Designing a minibinder against Immunity protein 50

The target is Immunity protein 50 from Actinomycetes, possibly just one domain of it. Its binding site combines a β-strand, whose backbone can pair with a strand of the binder, with neighbouring loops and a short helical stretch.

Target sequence: MTAVAHPESGLQKATLTSDDLAETPWDYCRIHALAITDDEGPPDDLTPEEFQEQNDLDPEAPSALELHLDLDYIVSRFDPGPMRDIRYWVAPATLTFSNVWNISGDLRSVCLPLELKSLRREPASPDGEPRWHLEGRDADLRFQASRYTLHLRKPPRYGNRVLRMAERGGISFAPHPFI

Starting minibinder, 66 residues: RRIKLIIYSVEDDDDLVPEVEELYGEGFVVYPIKSSKDDGYTVLAAMKEDDEPPEWVKELWDSLKE

All structures and outcomes here are computer predictions of binding, not measurements. Each round makes substitutions in the binder and compares the result with the parent, the best design so far.

1. Problem: Is Y8P predicted to be deleterious to binding? Solution: Yes, severely. Binder Y8 sits in the first strand, against target A33 and I171, and with proline the model finds no reliable complex. Proline lacks both the ring that makes these contacts and the backbone NH a regular strand needs, so it probably disrupts the pairing.

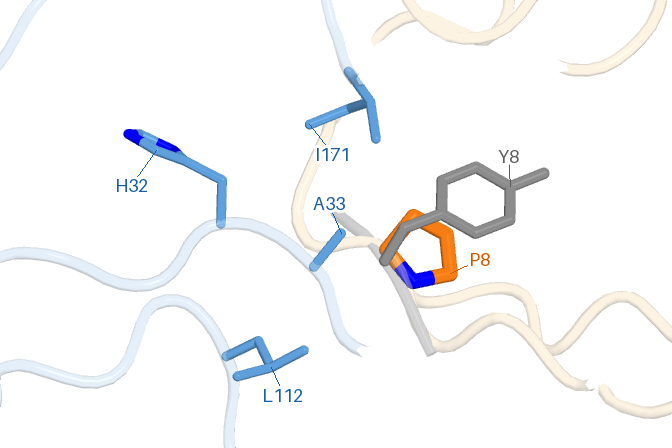
Y8P near target H32, A33, L112 and I171, with the old side chain gray, the new one orange and target residues blue. Throughout, dashed lines are the polar contacts of just the one model drawn; the description keeps to bonds found in a majority of the models.

2. Problem: How would Y8G/E11D change the predicted interaction? Solution: It would weaken it, again leaving the binder's placement uncertain. Glycine removes the tyrosine ring and loosens the strand, while aspartate shortens a loop residue that rested against target M165. Either could be responsible.

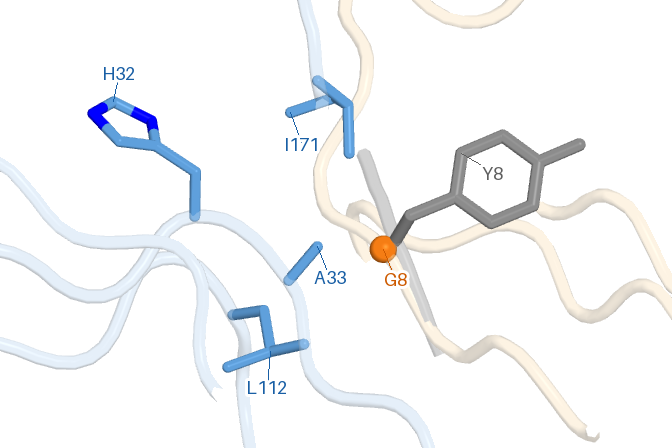
Y8G near target H32, A33, L112 and I171.

3. Problem: Would R1S make the binder better? Solution: Probably, yes, and by a large predicted margin. The N-terminal arginine touched target T37 and formed a salt bridge with target E66; serine only grazes target T37, D38 and D39. Elsewhere, binder Y41, V43 and W56 gain contacts with target P113, L112 and L65, respectively, although binder S9 and T42 lose interactions with target L112. A small terminal residue may let the binder seat better. This design becomes the parent.

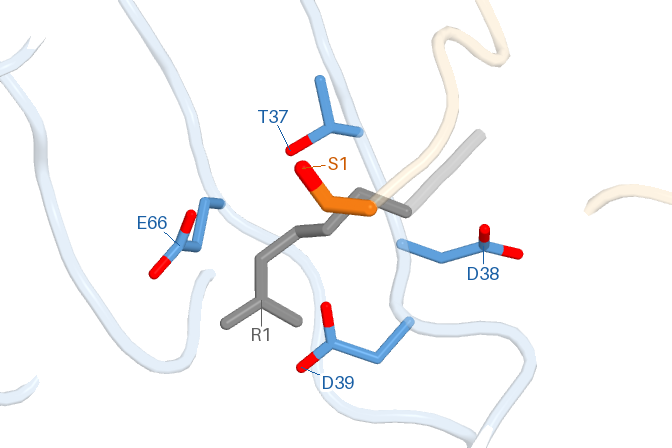
R1S near target T37, D38, D39 and E66.

4. Problem: In the model, does Y41W/E66N tighten or loosen the complex? Solution: It loosens it. Binder loop residues Y41 and E66 lay against target P113 and R108, respectively, and neither replacement keeps a steady contact. Tryptophan may be too bulky, and asparagine gives up a charge suited to arginine. Binder W56 also leaves target L65.

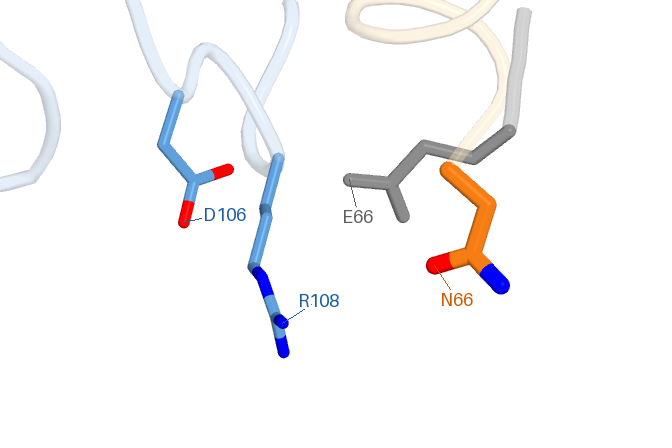
E66N near target D106 and R108.

5. Problem: Is L5R/S9E expected to be deleterious to binding? Solution: Yes, strongly. Binder L5 and S9 paired through their backbones with target I36 and H32, and the variant has no dependable bound position. Charges are probably hard to accommodate along this close-fitting strand, especially beside the nonpolar target I36.

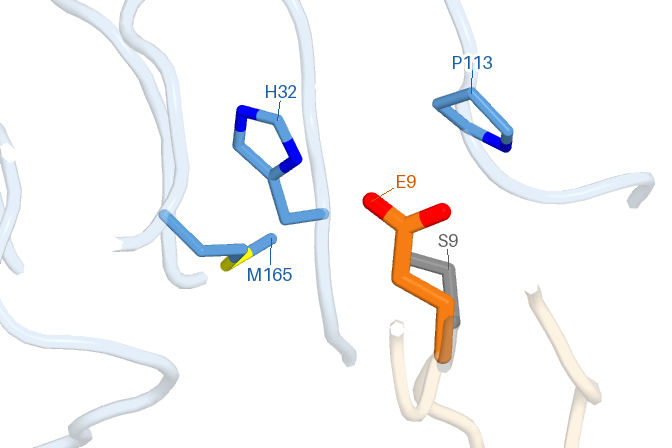
S9E near target H32, P113 and M165.

6. Problem: How would L5M/E22R change the modelled interaction? Solution: It would strengthen it. Methionine keeps leucine's backbone pairing and side-chain contact with target I36, and binder S9 regains contact with target L112. Position 22, in the binder's first helix, has no lasting target contact either way. Methionine's flexibility may improve the fit, but the credit cannot be divided. Both substitutions enter the parent.

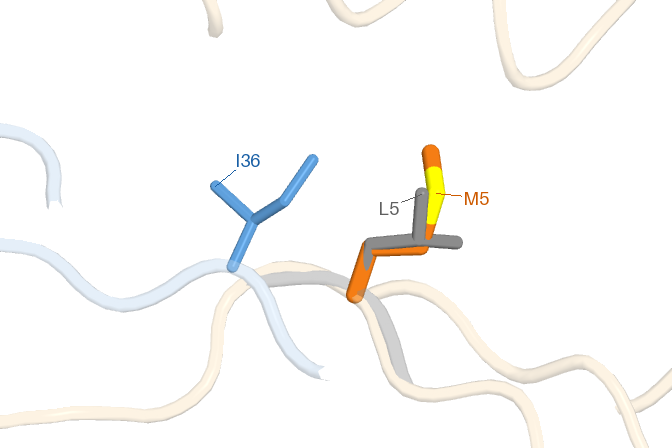
L5M beside target I36.

7. Problem: Would M5F make the binder better? Solution: Probably not; it looks far worse in the prediction. Methionine nestled against target I36, whereas phenylalanine leaves the model without a convincing complex. Both are hydrophobic, so the rigid ring's shape is the likely difficulty.

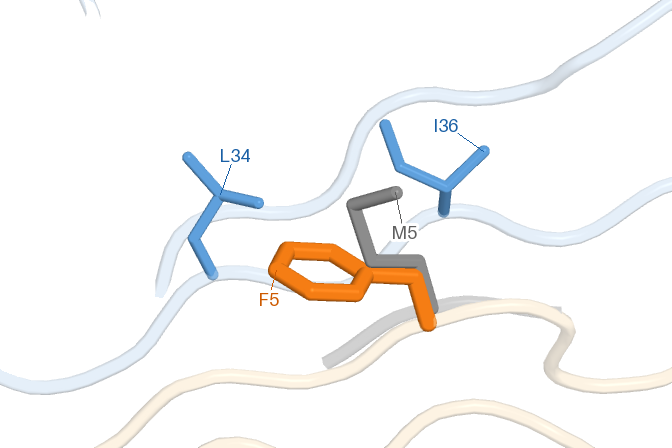
M5F near target L34 and I36.

8. Problem: In the model, does K4V/I7L/S9V tighten or loosen the complex? Solution: It tightens it. All three keep their backbone pairing in the first strand. Binder V4 trades lysine's salt bridge with target D38 for contacts along target I36, T37 and D38. Binder L7 shifts its side-chain contact from target L112 to L34, and binder V9 touches target H32 and P113 as well as L112. Valine favors strands and adds nonpolar surface, which may explain the gain. All three are carried forward.

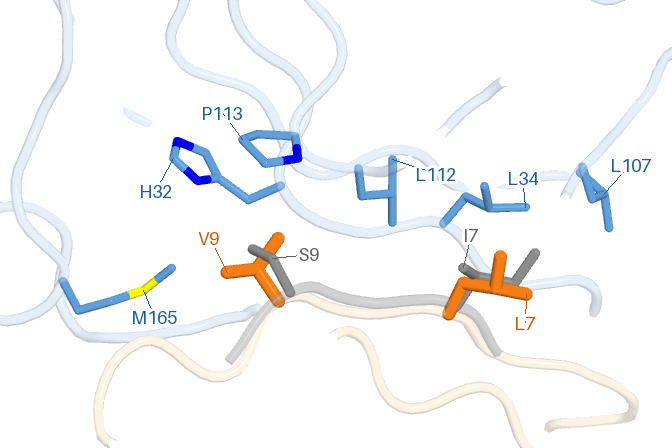
S9V and I7L near target H32, L34, L107, L112, P113 and M165.

9. Problem: Is I33R/S63K predicted to be deleterious to binding? Solution: No; it is advantageous. In the binder's second strand, R33 reaches target V110, where isoleucine made no steady contact. In its second helix, S63 only brushed target L107 and R108, while lysine hydrogen-bonds to the backbone of target G105. Binder S36 also gains backbone pairing with target V110. Longer side chains plausibly help span these gaps, and both join the parent.

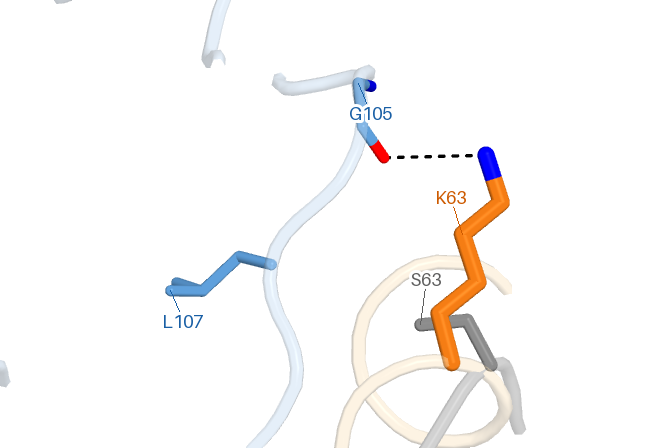
S63K near target G105 and L107.

10. Problem: How would Y8F/D38E/L60I change the predicted interaction? Solution: It would weaken it. Without the hydroxyl, binder F8 keeps target A33 but loses I171. Binder loop residue 38, previously disengaged, gains a salt bridge with target R30, and binder I60 touches target L107 in addition to I103. These gains apparently fail to offset the losses, which include the salt bridge from binder E11 to target R164.

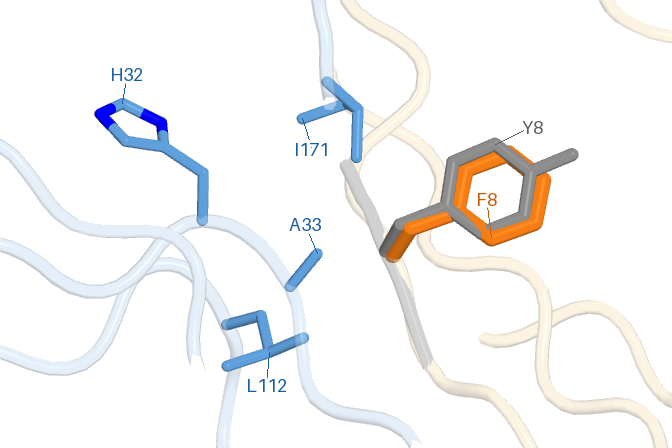
Y8F near target H32, A33, L112 and I171.

11. Problem: Would M5F make the current parent better? Solution: Probably not; the prediction looks worse. This time the ring is accommodated, touching target L34 as well as I36, but the salt bridges from binder R2 to target E40 and binder E11 to target R164 disappear. Extra bulk mid-strand may displace both ends.

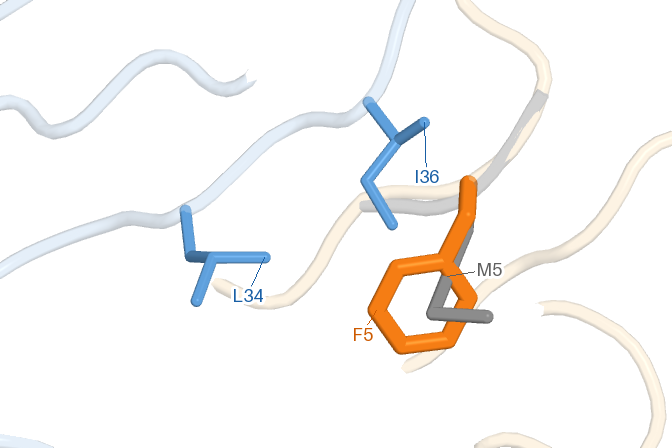
M5F near target L34 and I36.

12. Problem: In the model, does I6L/S36P tighten or loosen the complex? Solution: It loosens it. Binder L6 keeps target F173 but loses the contact isoleucine made with A35. Binder P36 touches target C111 but gives up serine's hydrogen bonds to target V110, as expected for a residue with neither a backbone NH nor a hydroxyl. Either loss could matter.

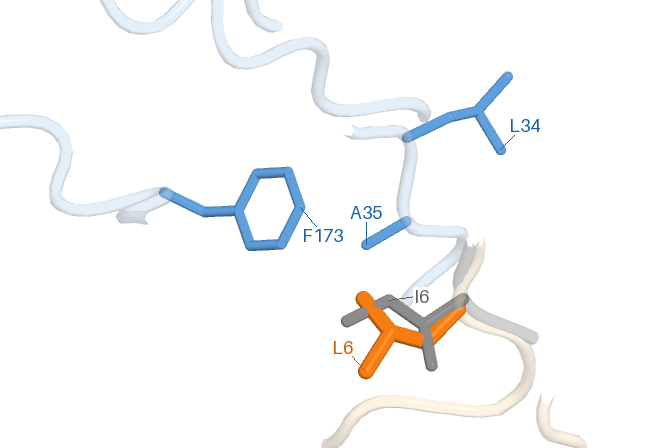
I6L near target L34, A35 and F173.

13. Problem: Is D50F/E59K expected to be deleterious to binding? Solution: Yes, markedly. Neither binder position, 50 in a loop or 59 in the second helix, steadily touches the target before or after. Binder V9 loses target P113 and binder E11 loses target R164, but the contacts do not explain why. The effect may be indirect, through the binder's fold or charge.

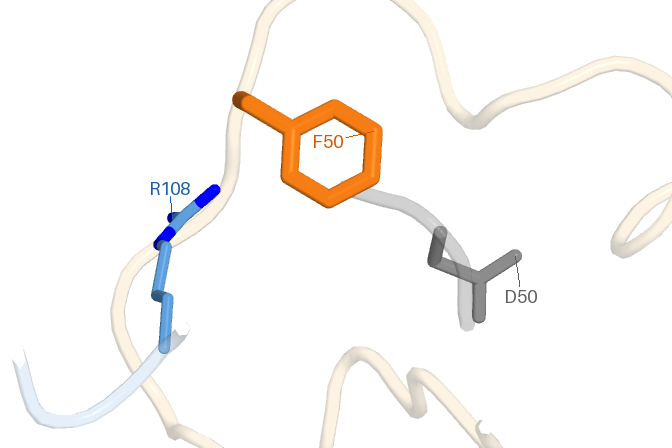
D50F with target R108, the old binder laid onto the new pose.

14. Problem: How would M5F/G40N/A45G change the modelled interaction? Solution: It would weaken it. Phenylalanine again touches target L34 and I36. Binder loop position 40 stays clear of the target, and glycine in the third strand removes alanine's faint contact with target S109. Binder K37 also loses its hydrogen bonds to the backbone of target C111 and P113. Since M5F alone is unfavorable, the other substitutions' effects remain unclear.

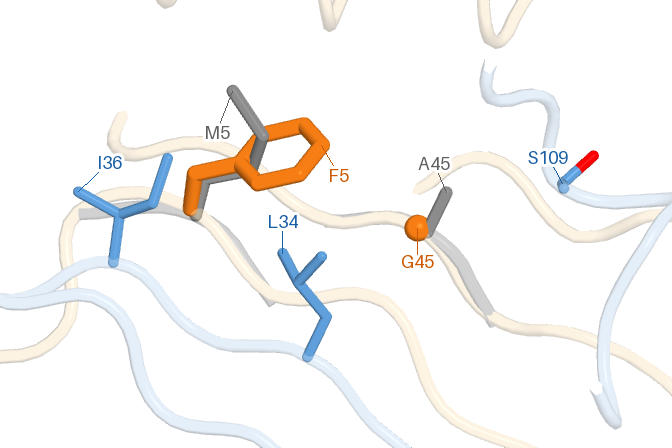
M5F and A45G near target L34, I36 and S109.

15. Problem: Would M5Q make the binder better? Solution: Probably not; it is predicted to be much worse. Glutamine keeps methionine's backbone pairing and contact with target I36, though binder L7, E11 and R33 lose target S109, R164 and V110, respectively. The two side chains are similar in length, so the likely cost is placing a polar amide in nonpolar surroundings.

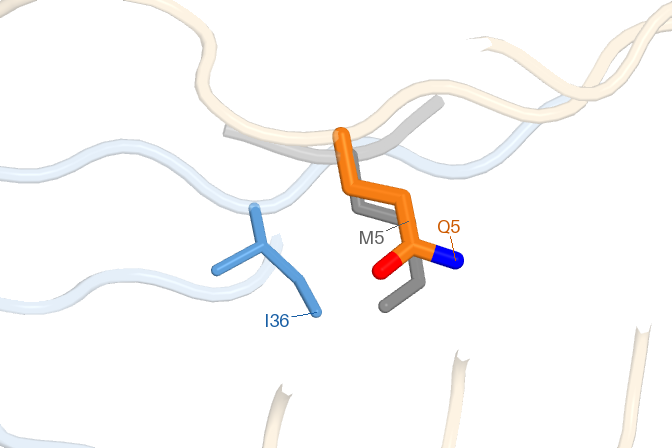
M5Q beside target I36.

16. Problem: In the model, does D38E/D50F tighten or loosen the complex? Solution: It loosens it greatly. Binder E38 again reaches target R30 and also touches P113, while position 50 remains out of contact. The salt bridge from binder E11 to target R164 is lost. Both designs carrying D50F fare very poorly, which makes it a suspect, but it is never tested alone.

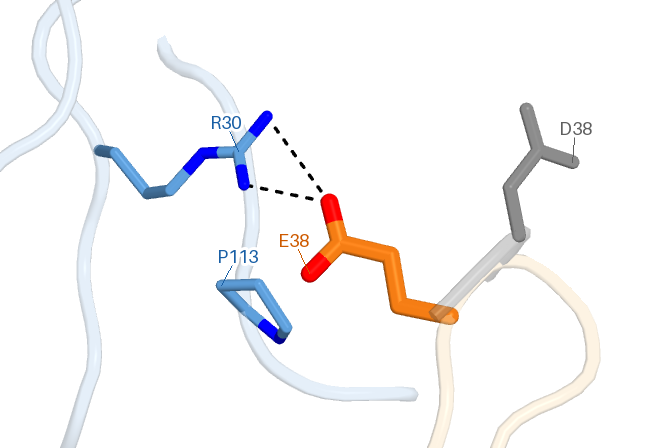
D38E near target R30 and P113.

The best design is that of round 9, carrying R1S/K4V/L5M/I7L/S9V/E22R/I33R/S63K. It is predicted to bind far better than the start, with a confidently modelled interface.

Final sequence: SRIVMILYVVEDDDDLVPEVERLYGEGFVVYPRKSSKDDGYTVLAAMKEDDEPPEWVKELWDKLKE

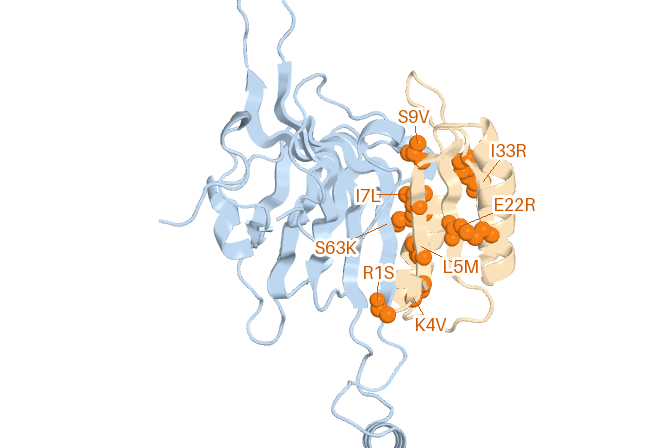
The final complex, with the target pale blue, the binder pale orange and side chains that differ from the start as orange spheres.

The predictions favor a binder whose first strand pairs, through positions 2, 4, 5, 7 and 9, with target D38, I36, L34 and H32. They favor a small residue at binder position 1, a flexible hydrophobic one at 5, and nonpolar side chains at 4, 7 and 9. Binder I6 meets target A35 and F173, and binder Y8 meets target A33 and I171. Charges suit the strand's ends, with binder R2 facing target D38 and E40, and binder E11 facing target R164.

Beyond the strand, the favored design uses hydrogen-bonding S35, S36 and K37 along target V110 to P113, hydrophobic V43, W56, L60 and L64 against the adjoining surface, and long side chains at 33 and 63. The predictions most clearly disfavor proline at binder position 8 and phenylalanine or glutamine at 5. Less certainly, because they come only in combination, they disfavor glycine at 8, charges at 5 and 9, proline at 36 and phenylalanine at 50.